The starting design is a helical minibinder of 66 residues that rests its second and third helices against the UPF0147 protein ENM88_06095 from Thermofilum. Every structure described here is a prediction, and every statement about binding is inferred from those structures rather than measured.

Target sequence: MAEMPIQIRQALELLKQIADDRGVPRNIRRVATESIEVLLDPKMSPGLKAATVISKLDEVSMDPNTPLFARTKIWQVTSLLEQVKDM

Starting design: SSEEEDELEALVEAIEEALDNGDDEVADRYYVQLAKLAKKVKDKKLKKKIKKAARPLFRKWVRLHQ

Modelled complex:
């Protein structure tokens, strides 16, 4: 936990906000919860964590029914994780 | 197809212009159209191209809202 890249820690915070926000559709809250589980998996490298979560988030960000406020938080998470994937 | 590629180009330009103008609601409405186009298109190569085009758009949005 303490050695986790800052980008992953920041992504976890934003994903928790999404997962806990009742204004966010249930399918998107579920993806946020699953993404948190991936980012916390001690058996995965940071790059693999980032790539896996980016793939999940890209799917929901391209869903036309995703509300703007959720999409923008998803974009913020994706942008953070792209910094880790590229490392 | 050619019509769908023209629509992609027009949507990208509209989103970029709306972002440059600070018109987040307009940019979102065009982004929803982009997402609908990606869902509608059956050509897997074009679908992938649309999804790739979305990346610089959301990166620009994030940069502008930092």
């Amino acid at each position: 936990m303490a050695e986790m890249p800052i980008q992953i820690r920041q992504a976890l915070e934003l994903l928790k906000q999404i997962a806990d926000d009742r204004g966010v559709p249930r399918n998107i809250r579920r993806v946020a919860t699953e993404s948190i589980e991936v980012l916390l998996d001690p058996k995965m490298s940071p790059g693999l964590k980032a790539a896996t979560v980016i793939s999940k988030l890209d799917e929901v960000s391209m869903d036309p029914n995703t509300p703007l406020f959720a999409r923008t938080k998803i974009w913020q998470v994706t942008s953070l994780l792209e910094q880790v994937k590229d490392m | 197809s050619s019509e769908e590629e023209d629509e992609l180009e027009a949507l990208v330009e509209a989103i970029e212009e709306a972002l440059d103008n600070g018109d987040d609601e307009v940019a979102d409405r065009y982004y929803v159209q982009l997402a609908k186009l990606a869902k509608k298109v059956k050509d897997k190569k074009l679908k992938k191209k649309i999804k790739k085009a979305a990346r610089p758009l959301f990166r620009k949005w994030v940069r502008l809202h930092q």

From binder helix 2, D28 lies against target L68 and pairs with target R71, while Y31 meets target M62, R71 and W75. Binder A35 covers M62 and P64 in a target loop, and binder K36 also leans on P64. From helix 3, F58, W61 and V62 gather around target W75. Binder R55 forms salt bridges with target D58 and E82, and binder R59 also pairs with E82. Each mutant is made from the best design so far, called the template.

The first mutant, R55->Y, puts a neutral aromatic ring in place of the binder arginine that bridges target D58 and E82. Relative to the template, it is predicted to strongly disfavor complex formation. No reliable binding arrangement emerges, plausibly because tyrosine cannot supply the charge pairing that these carboxylates had.

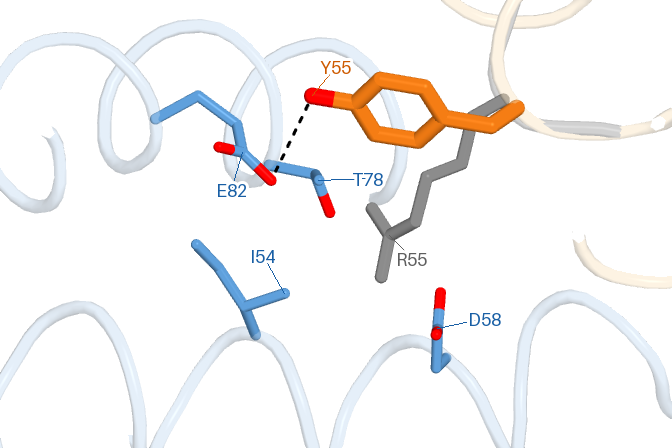
R55->Y near target I54, D58, T78 and E82, with the old side chain in gray, the new one in orange and target residues in blue. Here and below, any dashes link polar atoms that lie close in one sampled model; the description keeps to bonds found in a majority of the models.

F58->Q exchanges a helix 3 ring that lies against target W75 and T78 for a polar amide. This mutant is expected to be a stronger binder than the template. Binder Q58 keeps the W75 contact, while binder R55 takes over T78 and releases target D58. Binder Y31 trades its contact with target M62 for a hydrogen bond to the backbone of target S61, binder W61 gains target L68, and binder V62 leaves target S79. The slimmer side chain may let its neighbors settle more favorably. This mutant becomes the template.

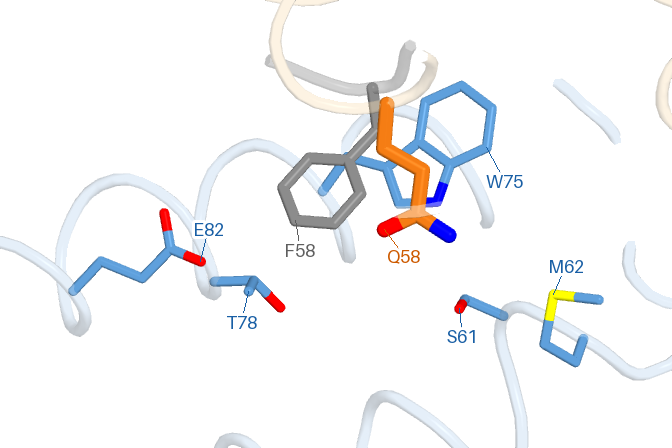
F58->Q shown with target S61, M62, W75, T78 and E82.

On helix 2, V32->T introduces a hydroxyl where valine only grazes target P64 and R71. The modeled complex suggests that this loosens binding. Threonine makes the same glancing contacts, so they do not explain the loss, and valine stays.

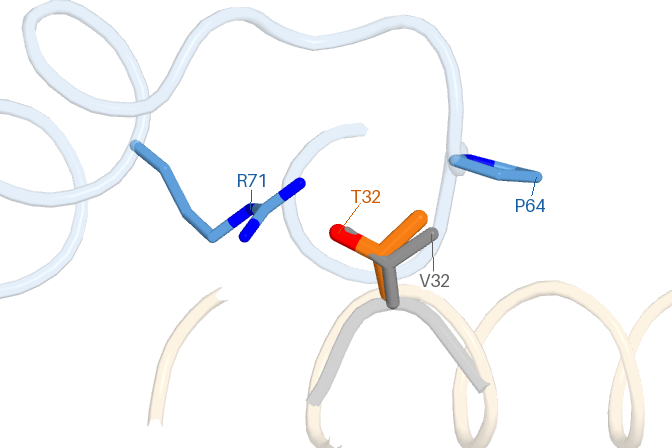
V32->T beside target P64 and R71.

Y31->I + V32->I + R55->L + V62->T alters both binding helices. In the template, Y31 engages target S61, R71 and W75, V32 skims target P64 and R71, R55 holds target T78 and E82, and V62 rests on target W75 and Q76. Together the substitutions are predicted to hurt binding severely. The mutant cannot be placed on the target with confidence. Losing the ring at 31 and the charge at 55 could both matter, but their effects cannot be separated.

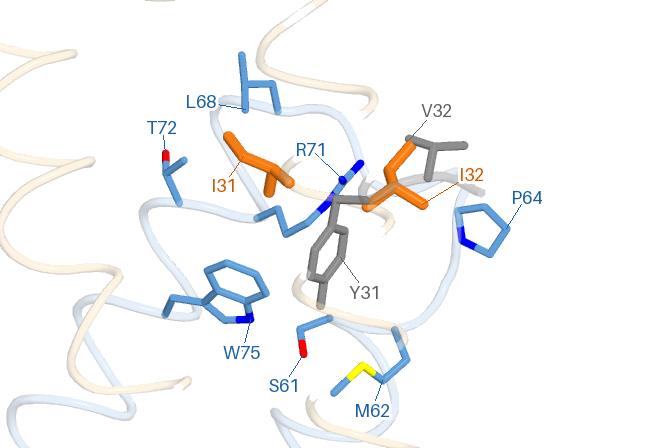
Y31->I and V32->I among target S61, M62, P64, L68, R71, T72 and W75.

The next mutant is L8->A + D28->N + Y31->F + A38->K. L8, on helix 1, has no lasting contact with the target. On helix 2, D28 meets target L68 and R71, Y31 meets target S61, R71 and W75, and A38 just reaches target M62. The mutant's predicted affinity is higher than the template's. N28 keeps L68 and replaces the salt bridge to R71 with a hydrogen bond, F31 retains only W75, and K38 lies against M62. Binder L34 also settles on M62, and binder K51 contacts target D58 and forms a salt bridge with it. Fuller coverage of the nonpolar methionine may contribute, although this mutant alone cannot assign credit. All four substitutions pass into the new template.

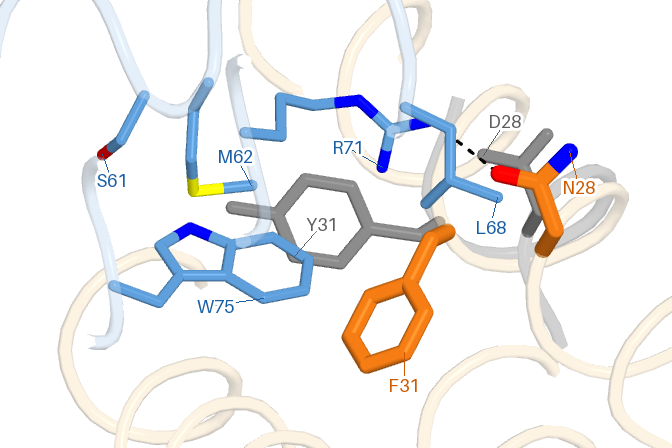
Y31->F and D28->N with target S61, M62, L68, R71 and W75.

R55->K changes the cationic group at a binder position that now lies against target T78, hydrogen-bonds to S79 and pairs with E82. With lysine in place, computed binding is weaker than for the template. K55 bridges target D58 and E82 but gives up T78 and S79, and binder L34 and A54 leave target M62. Charge alone seems insufficient, perhaps because arginine's broad guanidinium group can serve a hydroxyl and a carboxylate together.

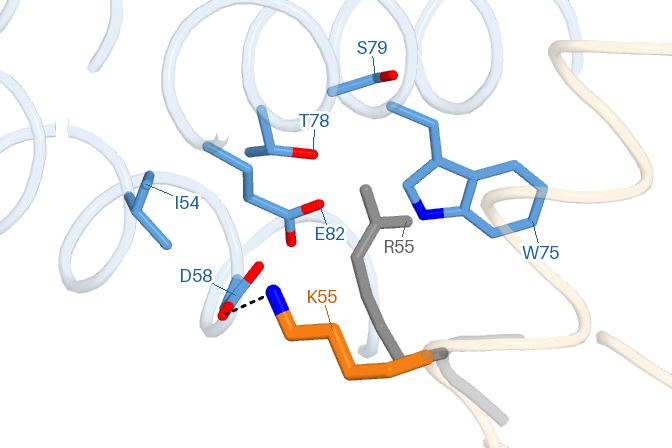
R55->K with target I54, D58, W75, T78, S79 and E82.

R55->Q offers a neutral amide to the same target partners, T78, S79 and E82. Relative to the template, it strongly disfavors complex formation in the prediction. Q55 scarcely reaches E82, and the binder shifts, drawing its L34 off target M62 and its A35 and K36 off target P64. The arginine on helix 3 thus appears to help position helix 2 as well.

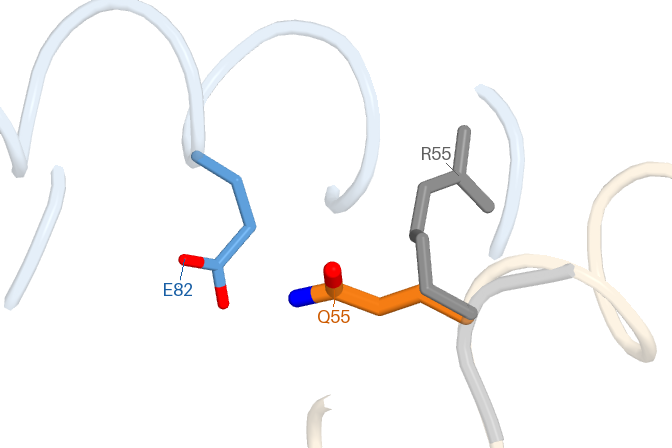
R55->Q near target E82, with the old binder superimposed on the new pose.

Q58->K places a positive charge where the binder's glutamine rests on target W75. The mutant is expected to be a much weaker binder than the template. K58 keeps W75 and gains a salt bridge to target D58, but the binder moves, and its L34, A35 and K36 lose contacts with the target's M62 and P64 loop. The new ion pair may come at the expense of more valuable packing.

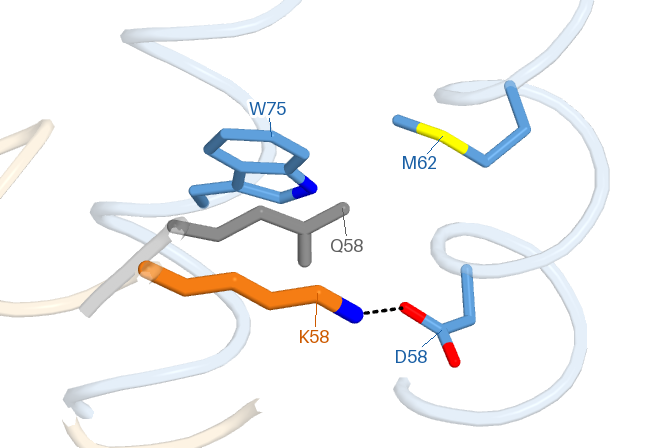
Q58->K with target D58, M62 and W75.

R59->Q neutralizes the other helix 3 arginine paired with target E82. The modeled complex suggests that binding loosens greatly. Q59 merely brushes target S79. Although binder R55 picks up target D58, binder L34 and A54 lose target M62, and binder K39 loses target P64. R55 apparently cannot secure this end of the interface on its own.

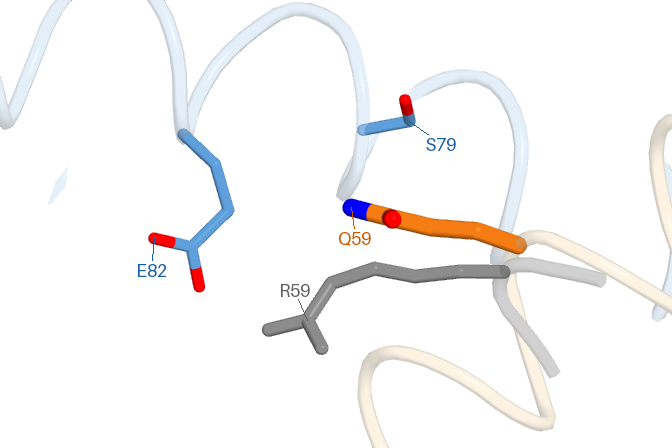
R59->Q beside target S79 and E82.

R55->N puts a short amide in place of the arginine that contacts target T78, S79 and E82. The substitution is predicted to hurt binding. N55 hardly touches E82, and the binder repositions, pairing its K38 with target D58 and its K51 with E82 while its L34, A35 and K36 lose loop contacts. These substitute salt bridges may explain why the penalty is smaller than with glutamine.

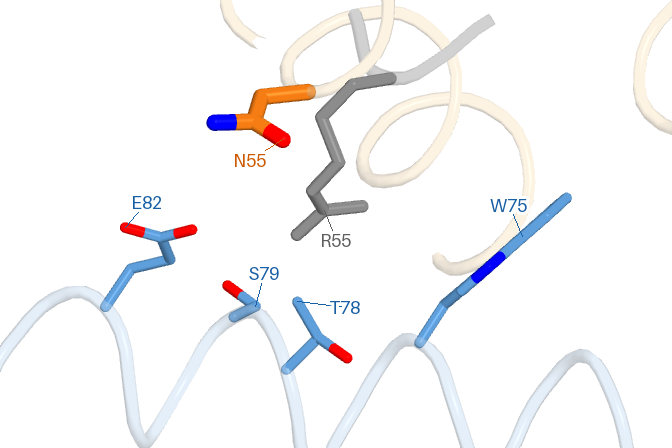
R55->N with target W75, T78, S79 and E82.

On helix 2, N28->W installs a large indole where asparagine touches target L68 and hydrogen-bonds to target R71. The mutant's computed affinity is far below the template's. No dependable pose is found, so the reason is uncertain, but a site that accepts aspartate and asparagine may lack room for tryptophan, which also offers R71 no side-chain oxygen.

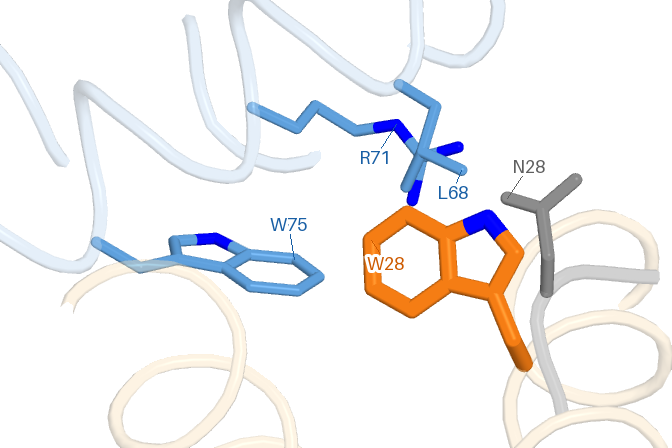
N28->W near target L68, R71 and W75, with the mutant superimposed on the template's pose.

In V32->E + A35->T + K36->S + I50->F, every substitution lies near the target's loop. V32 grazes target P64 and R71, A35 covers M62 and P64, K36 leans on P64, and I50, from helix 3, skims M62. With these changes, modeled binding is much weaker than for the template. E32 and T35 contact M62, while S36 and F50 find no steady partner. Binder L34 leaves M62, and binder R55 exchanges target S79 for target D58. Uncovering P64 is a plausible cost, though no single substitution can be blamed.

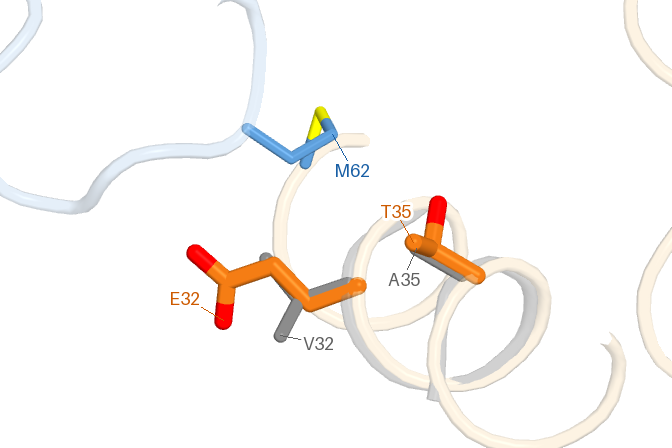
A35->T and V32->E near target M62, with the old binder superimposed on the new pose.

V32->A + K38->A + A54->P + R59->K changes the valine bordering target P64 and R71, two residues resting on target M62, and a partner of target E82. Relative to the template, the combination is predicted to strongly disfavor complex formation. A32 now sits against P64, but A38 and P54 only graze M62, and K59 barely reaches E82. Binder K51 moves from target D58 to M62, and binder R55 gives up target T78 and gains D58. Proline, which lacks a backbone amide hydrogen, may also distort helix 3, but its effect is not isolated.

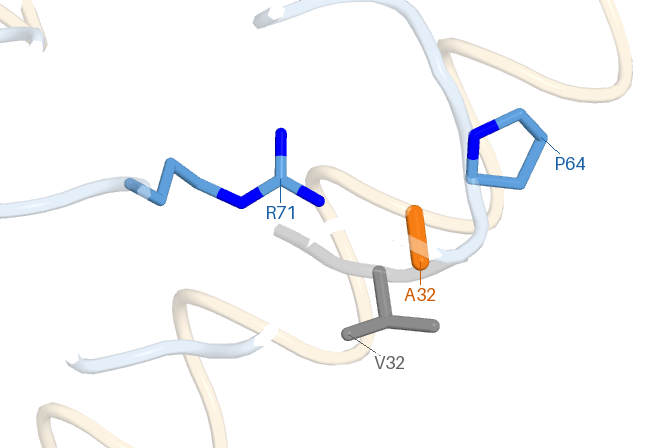
V32->A beside target P64 and R71.

N28->E + F31->H + A35->H + K39->R remodels the face of helix 2. In the template, N28 meets target L68 and R71, F31 meets W75, A35 meets M62 and P64, and K39 meets P64. The mutant is predicted to be by far the weaker binder. In a shifted pose, E28 pairs with R71, R39 pairs with target E59, both histidines touch M62, and H31 keeps W75. Binder L34, K36 and K38 lose their loop contacts. Added salt bridges again seem a poor exchange for that packing, whichever substitution drives the movement.

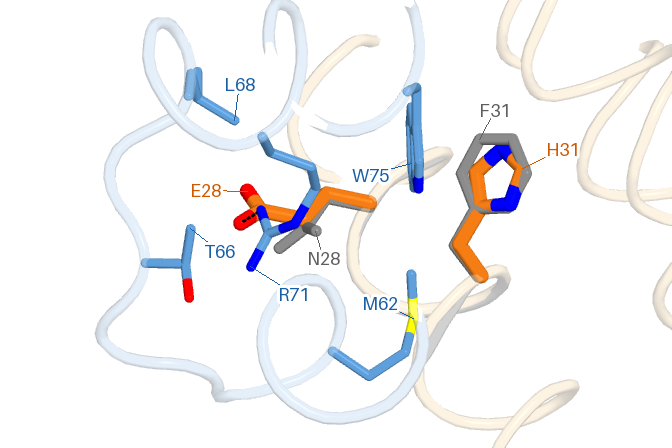
N28->E and F31->H with target M62, T66, L68, R71 and W75, the old binder superimposed on the new pose.

R55->F sets a nonpolar ring where arginine engages target T78, S79 and E82. The modeled complex suggests much looser binding. F55 lies against E82 but can neither balance its charge nor hydrogen-bond to it, a likely source of the penalty. Binder L34, K39 and A54 also lose contacts with the target's loop.

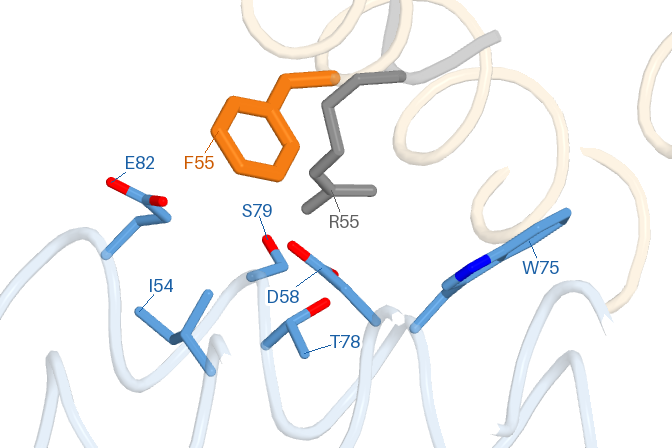
R55->F with target I54, D58, W75, T78, S79 and E82.

N28->D + K38->A + K51->R + Q58->R redistributes the binder's charges. The template uses N28 for target L68 and R71, K38 for target M62, K51 for target D58, and Q58 for target W75. The set is computed to hurt binding badly. D28 pairs with R71, and binder R58 pairs with target D58 while keeping W75, but A38 and R51 have no stable contact. The binder shifts, and its L34, A35 and K36 lose loop packing. The resemblance to Q58->K suggests, without proving, that a cation at binder position 58 pulls the helices out of register.

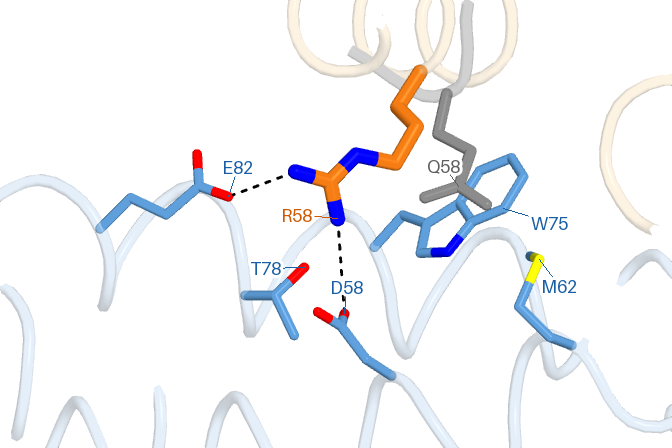
Q58->R with target D58, M62, W75, T78 and E82.

F31->Y restores the original hydroxyl to the binder ring that rests on target W75. Predicted affinity is much lower than the template's. Y31 touches target M62 and R71 as well as W75, yet binder L34 and A54 lose M62, and the salt bridge to target D58 passes from binder K51 to R55. The hydroxyl may keep neighboring residues from seating well. This reversal isolates one of the four substitutions adopted together and indicates that phenylalanine matters in this template.

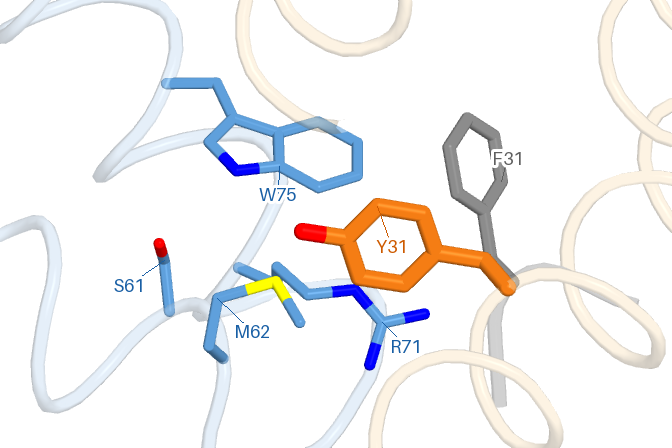
F31->Y with target S61, M62, R71 and W75.

R59->K keeps the positive charge of a binder arginine paired with target E82 but shortens its reach. With lysine there, binding is expected to be far weaker than for the template. K59 still forms the salt bridge, so the contacts do not account for the loss. Arginine's ability to engage both carboxylate oxygens is one possible difference.

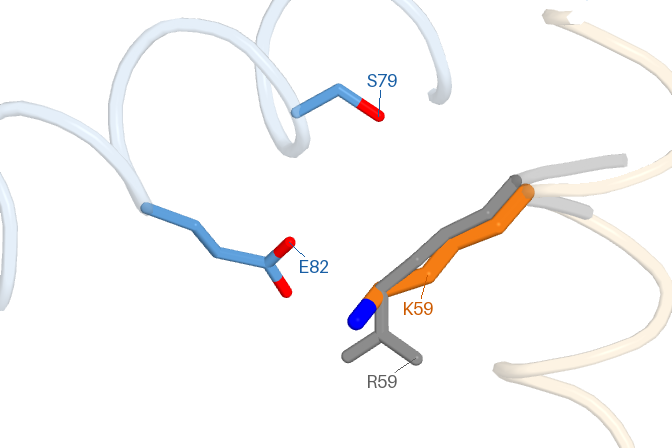
R59->K beside target S79 and E82.

The best design overall is therefore the template carrying L8->A + D28->N + Y31->F + A38->K + F58->Q. It is predicted to bind far better than the starting design, and its interface is modeled with confidence.

Final design: SSEEEDEAEALVEAIEEALDNGDDEVANRYFVQLAKLKKKVKDKKLKKKIKKAARPLQRKWVRLHQ

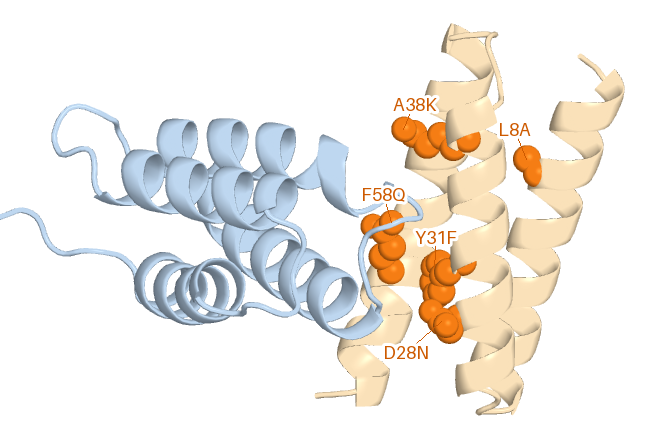
The whole final complex, with the target in pale blue, the binder in pale orange and the side chains that differ from the start as orange spheres.

The predictions favor a binder that surrounds target W75, covers the loop at target M62 and P64, and anchors itself at target E82. Around W75, they favor phenylalanine over tyrosine at binder position 31, and neutral glutamine over phenylalanine or a cation at 58. Binder W61 and V62 complete this cluster, though neither is varied alone. At E82, they favor arginine at both binder positions 55 and 59, where even lysine falls short.

Over the loop, the favored binder combines small alanines at 35 and 54 with L34 and the long side chains of K36, K38 and K39, and it keeps valine rather than threonine at 32. At the edges, binder K51 pairs with target D58, and a compact polar residue at binder position 28 suits target R71. The predictions argue against a bulky ring at 28, neutral residues at 55 or 59, and new salt bridges that come at the cost of packing on the target's loop.